Minibinder design against a cysteine-rich CPCC domain-containing protein

The target is a cysteine-rich CPCC domain-containing protein from Enterobacterales, or possibly one domain of it. Its site is a mostly helical, hydrophobic surface with some strand, loop and charged residues, and the binder is a helical protein of 93 residues. All structures and outcomes here are computed predictions, not measurements.

Target sequence: MTVMTRRSALKIFSIYQVALLSKVDIDSLLFAEYNDKESGEPIMYESIYNDEVQDFLIDSHADVIFFGVSNEYLLSFLKKRFNCEFVILGDEPELNKCPCCGYLTLPQRGQYDVCPVCLWEDDGRSEEWIDSYSTANHSSLKDYRLLKLGEISKEDVFYRRGS

Starting binder: MKLLKNFVSLVAELMGGQTFYTAVAEFLKVYSKYPQARRLYRIFKEAKDVEELIERLREEAEEYGDDEDYYDLIEELIKLFREFKDEIDFSLR

Backbone model:
Amino acid sequence: MTVMTRRSALKIFSIYQVALLSKVDIDSLLFAEYNDKESGEPIMYESIYNDEVQDFLIDSHADVIFFGVSNEYLLSFLKKRFNCEFVILGDEPELNKCPCCGYLTLPQRGQYDVCPVCLWEDDGRSEEWIDSYSTANHSSLKDYRLLKLGEISKEDVFYRRGS
Amino acid sequence: MKLLKNFVSLVAELMGGQTFYTAVAEFLKVYSKYPQARRLYRIFKEAKDVEELIERLREEAEEYGDDEDYYDLIEELIKLFREFKDEIDFSLR
Repeated sequence: MTVMTRRSALKIFSIYQVALLSKVDIDSLLFAEYNDKESGEPIMYESIYNDEVQDFLIDSHADVIFFGVSNEYLLSFLKKRFNCEFVILGDEPELNKCPCCGYLTLPQRGQYDVCPVCLWEDDGRSEEWIDSYSTANHSSLKDYRLLKLGEISKEDVFYRRGS
Repeated sequence: MKLLKNFVSLVAELMGGQTFYTAVAEFLKVYSKYPQARRLYRIFKEAKDVEELIERLREEAEEYGDDEDYYDLIEELIKLFREFKDEIDFSLR
């Protein structure tokens, strides 16, 4: 039984996901993330395999993109890949339930954070305002759910479901 | 090359033996669009035991080791497999 921290599990998961990124995806990330701090001009790198770029991609995926990935999903991923049982030390962060899809994805409500599962821009509304038009989403919550819930494949979702 | 080196270093800290071999081989398969990773994957799959694996890794470093990062990675793999050699059963691959 192998024991690892959540940070280590996220780092392994992130290394796998970075290995699968296309050149176009990586170029987009590098351009957006590497502006010169004084001039604001883009810093261009020769290759996705530059050491600074690789470290940045791994850390940004582990610390930001996959921040809310469930320990359950990480354990399933590790067991599938390494064919052994693991124990993860550390808890998932406290996240709020997205009002559209029900997954625990939002650091806080009402800050227009975009849910990574269904892309709802969270303006803070709840069931009380399900029919009200959301300017940020160009739709009511009710209509947005109807549009998005059929597009979600549960087995592809990394996040915990809220109760 | 940094991604593979980061993976090997991280996994070596967390696990050893058969699990380490399996994890590295699986990652090399995923990363095998890269010629260096593809050659390493073939070496991992074709070796009949740990001694042959180490021998073929030495041969790979000798032939393609002008890439310093690649050479360093292969030397690290050899070191790790020497440490793990009694813990790996190639019949279980």

At the start, binder helices 1 and 2 cover target Ile12, Ile15, Tyr16, Ala19 and Phe82. Substitutions are always in the binder, and each variant is built on and compared with the reference, the best design so far.

Leu14→Asn replaces a helix 1 leucine that rests against target Met4. The modelled interaction gets stronger, and the variant becomes the reference. Asn14 still touches Met4, while binder Lys2 and Leu3 gain backbone hydrogen bonds to target Gln54 and binder Phe7 leaves target Tyr16. The benefit may come from a small adjustment in how the helix sits.

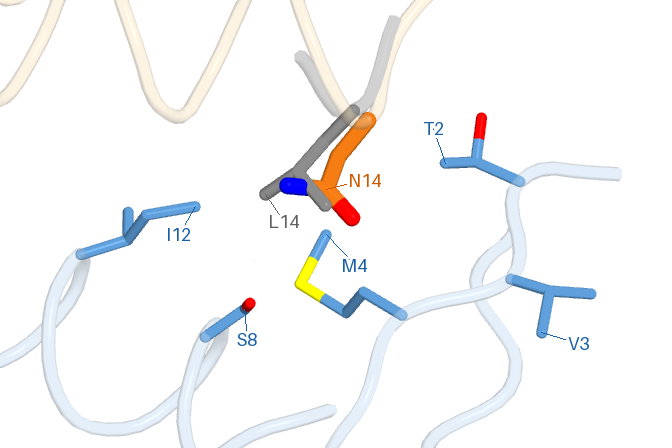
Leu14→Asn near target Met4, Ser8 and Ile12, with the old side chain gray, the new one orange and target residues blue. Each close-up shows one of several predicted models, with close polar atoms joined by dashes; only those that persist from model to model count as bonds in the text.

Lys2→Met/Phe27→Leu changes both contact helices. Lys2 touches target Gln54 and forms a salt bridge with Asp55, and Phe27 lies on target Ile15, Tyr16 and Ala19. The modelled interaction is much weaker, so the pair is dropped. The binder cannot be placed reliably. Losing the salt bridge is a plausible cause, but the two effects are not separated.

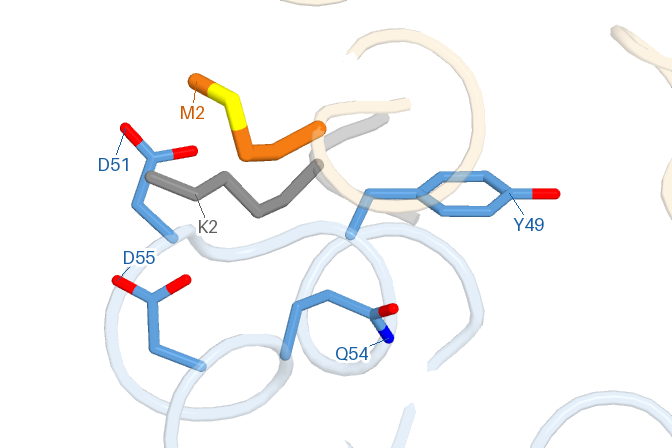
Lys2→Met with target Tyr49, Asp51, Gln54 and Asp55.

Ser32→Gly/Glu51→Asp alters a loop residue and a helix 4 residue, neither in steady contact with the target. Together they strengthen the modelled interaction, and both are carried forward. The new residues make no lasting contact either, so the contacts do not explain the gain.

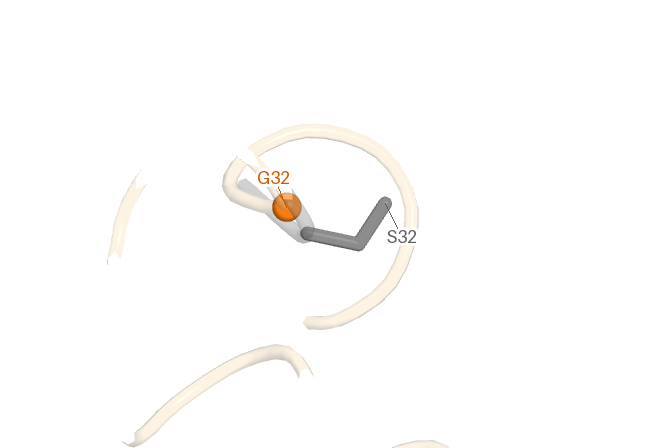
Ser32→Gly, with no target residue near enough to draw.

Met15→Trp sits in the loop after helix 1, where methionine meets target Phe82 and Phe86. The modelled interaction weakens sharply, and Met15 stays. No dependable bound arrangement emerges. A flexible methionine probably fits against these rings in a way that the large, rigid indole cannot.

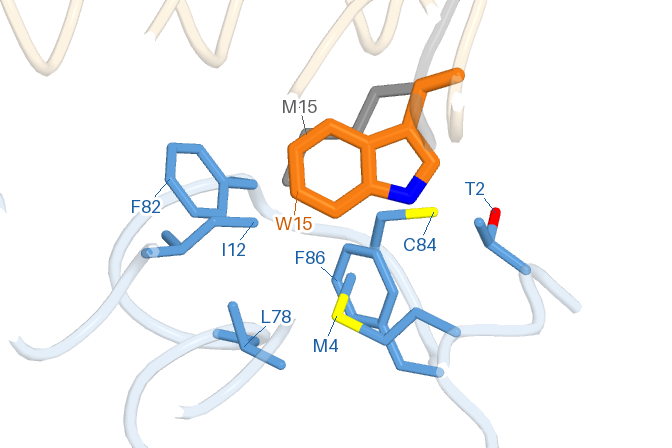
Met15→Trp among target residues including Met4, Leu78, Phe82 and Phe86.

In helix 2, Ala23→Leu/Tyr31→Ser replaces an alanine facing target Phe82 and a tyrosine that touches target Ala19 and hydrogen bonds to Gln54. The result is a far weaker modelled interaction, and neither is kept. Leu23 still meets Phe82, but Ser31 only grazes Ala19 and lacks the hydrogen bond, and binder Val30 loses target Leu20. Serine's short reach may be responsible, though the added bulk at position 23 could contribute.

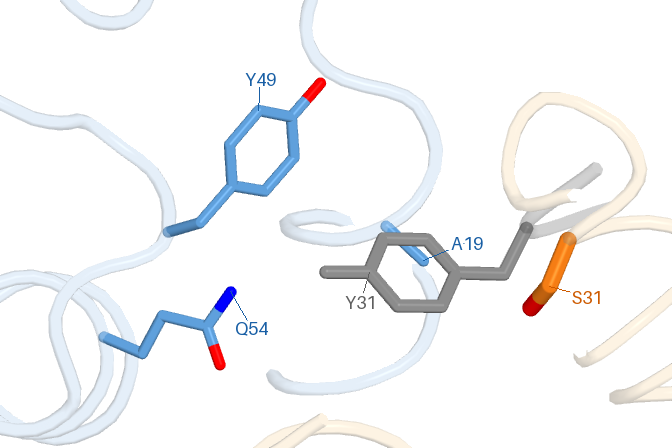
Tyr31→Ser with target Ala19, Tyr49 and Gln54.

Leu10→Met/Asn14→Ile changes helix 1 where Leu10 lies against target Lys11 and Ile12, and Asn14 against target Met4. The modelled interaction gets much weaker, leaving the reference unchanged. Both new side chains keep those partners, but the binder shifts and its Lys2 loses target Gln54 and Asp55. A change of shape at one end of the helix seems to disturb the other.

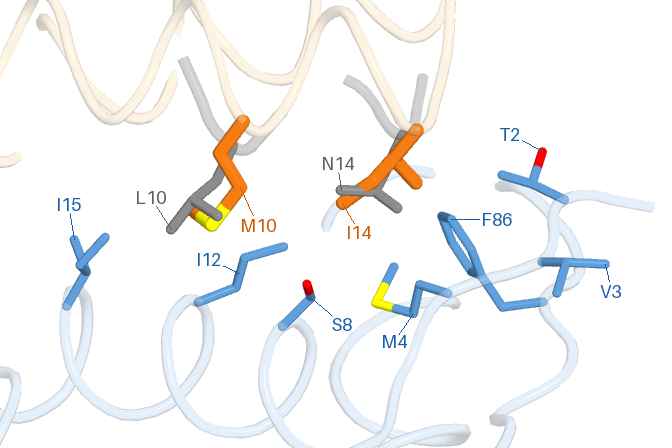
Leu10→Met/Asn14→Ile near target Met4, Ser8, Ile12 and Ile15.

Leu10→Phe/Ala23→Val enlarges the leucine on target Lys11 and Ile12 and the alanine on target Phe82. This greatly weakens the modelled interaction and is set aside. The binder's position becomes uncertain, perhaps because one or both sites lack room for more bulk.

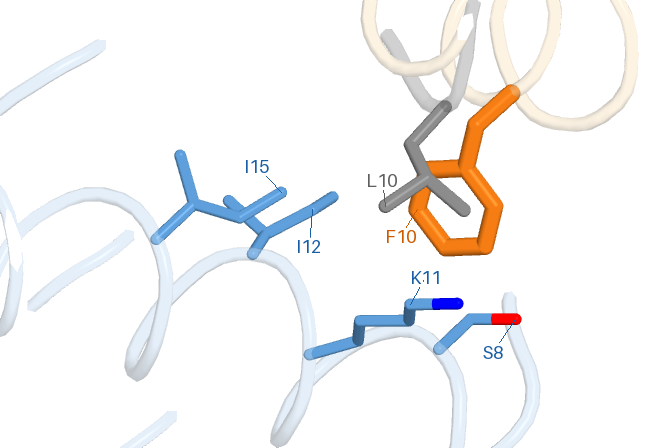
Leu10→Phe with target Ser8, Lys11, Ile12 and Ile15.

Lys2→Glu/Leu3→Asn acts at the start of helix 1. Lys2 contacts target Asp51, Gln54 and Asp55, while Leu3 nestles among target Ile15, Val18, Ala19 and Ile58. The modelled interaction becomes far weaker, and the reference stands. There is no reliable structure to inspect, but glutamate would be expected to repel the aspartates, and asparagine is a poor match for a hydrophobic patch.

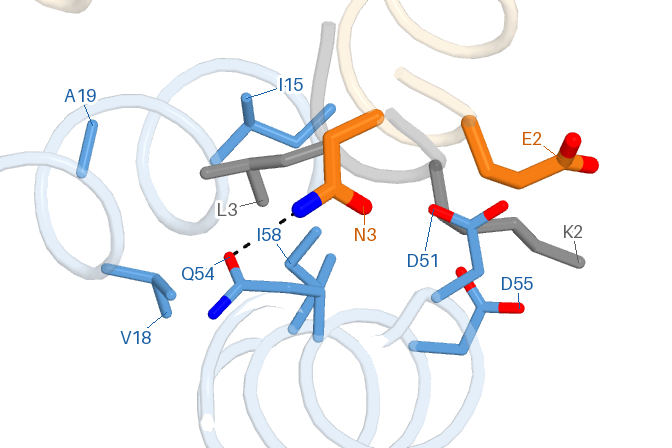
Lys2→Glu/Leu3→Asn near target Ile15, Val18, Asp51, Asp55 and Ile58.

Leu3→Phe/Met15→Phe puts rings in place of the leucine on the target's Ile15 patch and the methionine on target Phe82 and Phe86. A much weaker modelled interaction follows, and both are discarded. The prediction settles on no clear placement. Since both positions stay hydrophobic, size or shape is the likelier problem.

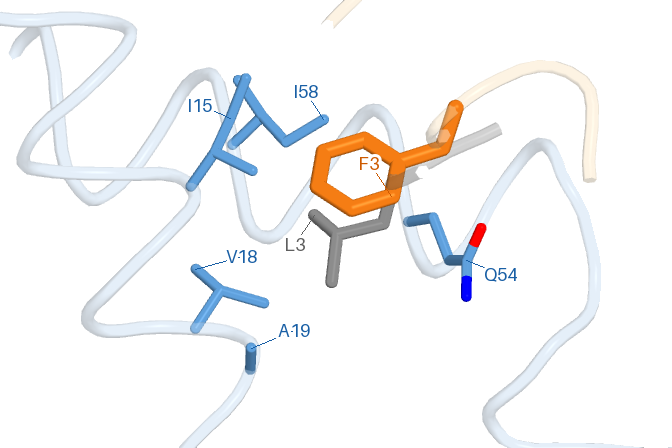
Leu3→Phe, with the variant laid onto the earlier design's pose, beside target Ile15, Val18, Ala19 and Ile58.

Leu3→Phe/Lys33→Asp pairs the same helix 1 substitution with one in the loop after helix 2, where Lys33 hydrogen bonds to the backbone of target Ala19 and Leu21. The modelled interaction is again far weaker, and neither is adopted. Neither new residue holds a steady contact, and binder Lys2 loses its salt bridge to target Asp55. Aspartate cannot donate lysine's hydrogen bonds, and Phe3, shared with the previous variant, is also suspect.

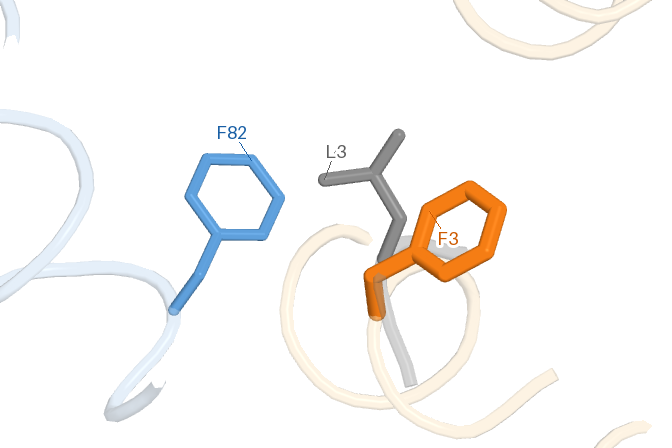
Leu3→Phe, with the old binder laid onto the new pose and target Phe82 drawn.

Phe7→Tyr/Phe27→Met changes two central rings, Phe7 on target Ile15 and Phe82, and Phe27 on target Ile15, Tyr16 and Ala19. The modelled interaction weakens greatly, so the reference is retained. The complex is too uncertain to assign contacts. Burying tyrosine's hydroxyl among hydrophobic residues may be costly, though Met27 could share the blame.

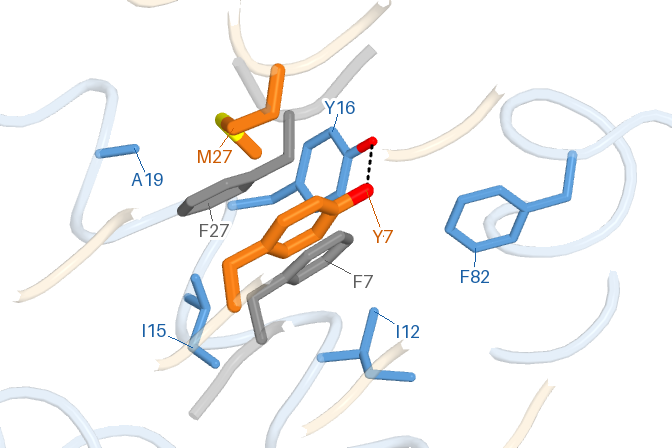
Phe7→Tyr/Phe27→Met with target Ile12, Ile15, Tyr16, Ala19 and Phe82.

Asn6→Glu/Phe27→Leu replaces a helix 1 asparagine that only brushes target Ile15, Asp55 and Ile58, along with the helix 2 ring on target Ile15, Tyr16 and Ala19. The modelled interaction grows stronger, making this the reference. Glu6 lies against target Lys11 and Ile15 and forms a salt bridge with Lys11, which may outweigh the nearby like charge of target Asp55. Leu27 keeps Ile15 and Tyr16, and binder Phe7 gains target Ile12. Neither substitution is isolated, but leucine's acceptance here hints that Lys2→Met was the costly half of the earlier pair.

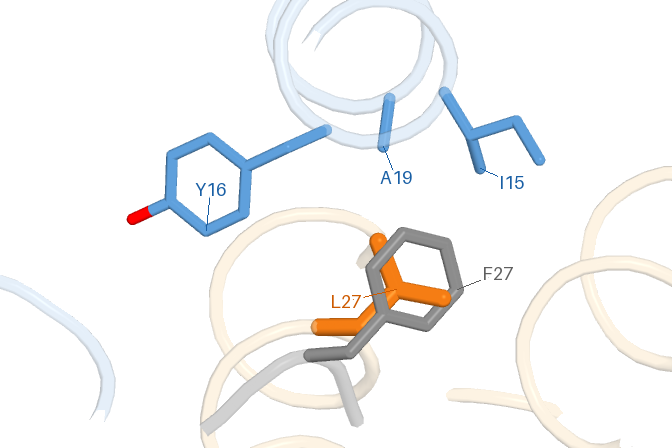
Phe27→Leu with target Ile15, Tyr16 and Ala19.

Leu3→Ile/Lys33→Tyr changes the leucine on target Ile15, Val18 and Ala19 and the loop residue that hydrogen bonds with target Ala19, Leu21 and Tyr49. The modelled interaction gets weaker, and the pair is not kept. Ile3 now touches target Ile15, Gln54 and Ile58, while Tyr33 leans on Tyr49 and hydrogen bonds to Gln54. These contacts apparently do not repay the lost ones, which include backbone hydrogen bonds from the binder's N-terminal residues to Gln54.

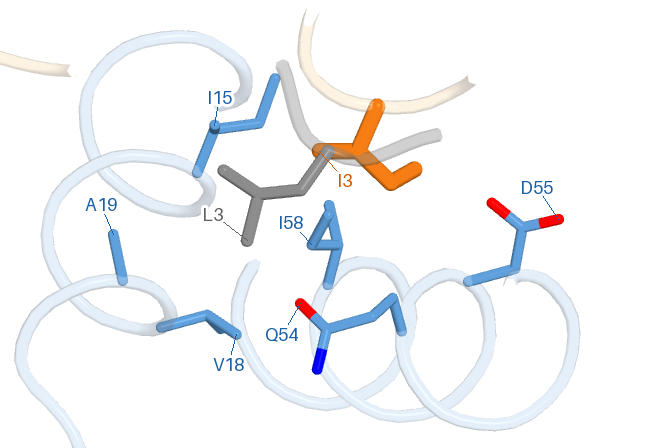
Leu3→Ile near target Ile15, Val18, Ala19, Gln54 and Ile58.

Glu6→Trp replaces the glutamate that pairs with target Lys11 and touches Ile15. The modelled interaction comes out much weaker, so Glu6 remains. The binder finds no well-defined position. Tryptophan cannot form the salt bridge and is probably too bulky here.

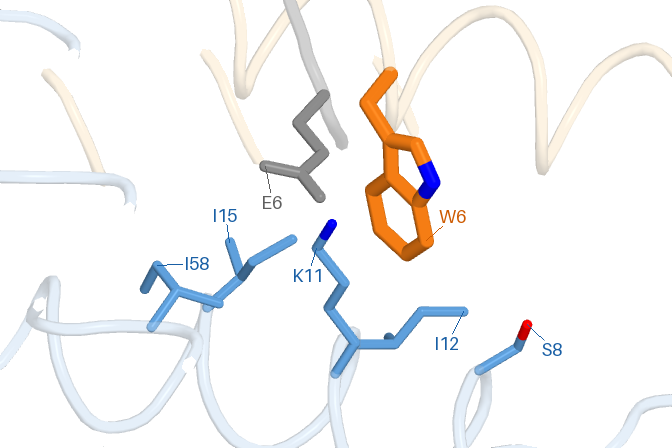
Glu6→Trp near target Lys11, Ile12, Ile15 and Ile58.

Leu10→Ala/Leu27→Ile shortens the leucine on target Lys11 and Ile12 and reshapes the one on target Ile15 and Tyr16. This weakens the modelled interaction, and both leucines stay. Ala10 reaches only Ile12 and Ile27 only Tyr16, while binder Glu6 loses Ile15. Thinner coverage of this target helix is the likely cost.

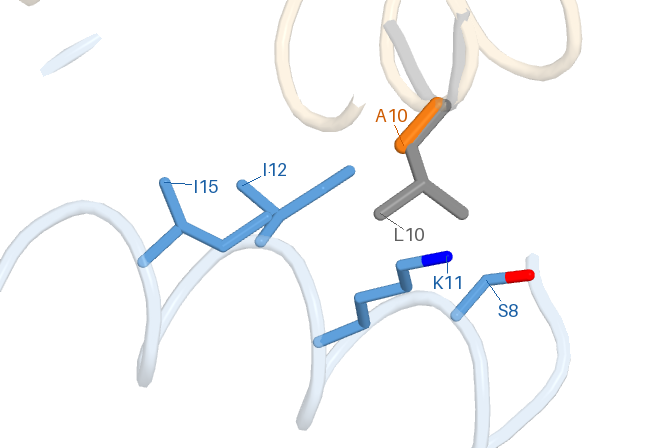
Leu10→Ala with target Ser8, Lys11, Ile12 and Ile15.

Thr22→Ser removes a methyl group from a helix 2 residue resting on target Phe82. The modelled interaction is far weaker, and Thr22 is retained. Ser22 makes no steady contact, binder Thr19 loses target Cys84, and binder Leu3 loses target Ala19. Gains elsewhere, including a salt bridge from binder Glu26 to target Arg81, do not compensate, suggesting that the methyl helps seat the helix.

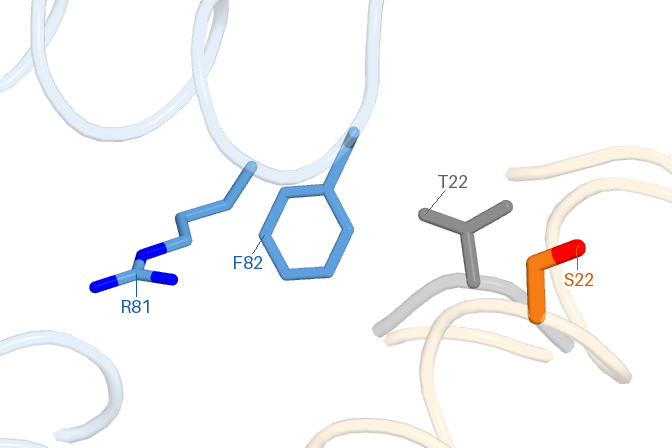
Thr22→Ser with target Arg81 and Phe82.

The best design carries Asn6→Glu/Leu14→Asn/Phe27→Leu/Ser32→Gly/Glu51→Asp. Its modelled interaction is much stronger than that of the starting binder, and its interface is predicted with confidence.

Final binder: MKLLKEFVSLVAENMGGQTFYTAVAELLKVYGKYPQARRLYRIFKEAKDVDELIERLREEAEEYGDDEDYYDLIEELIKLFREFKDEIDFSLR

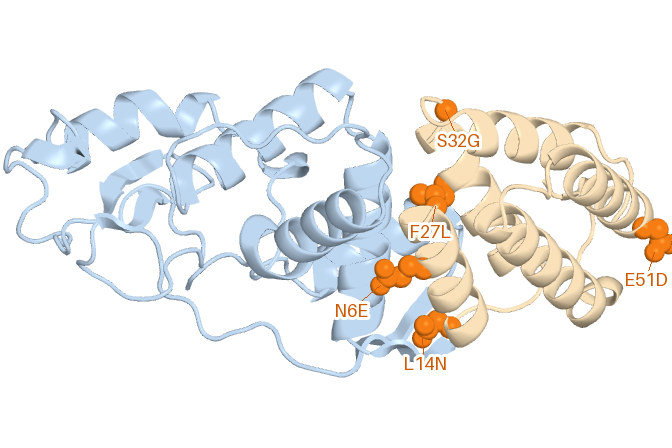
The whole final complex, with the target pale blue, the binder pale orange and side chains that differ from the start as orange spheres.

The predictions favor a closely fitted hydrophobic center. Binder Leu3, Phe7, Leu10 and Leu27 cover the target helix from Lys11 to Ala19, while flexible Met15, methyl-bearing Thr22 and small Ala23 gather around target Phe82. At the edges they favor complementary polar groups: binder Lys2 opposite target Asp55, Glu6 opposite target Lys11, Tyr31 reaching target Gln54, and Lys33 donating hydrogen bonds to the target backbone. Asparagine is preferred to leucine at binder position 14, and Gly32 with Asp51 helps for reasons that are unclear.

The clearest things to avoid in the binder, on these predictions, are tryptophan at 6 or 15 and serine at 22. Paired substitutions argue more tentatively against replacing either contact lysine or Leu3, resizing Leu10, enlarging Ala23, adding a hydroxyl to Phe7 or shortening Tyr31.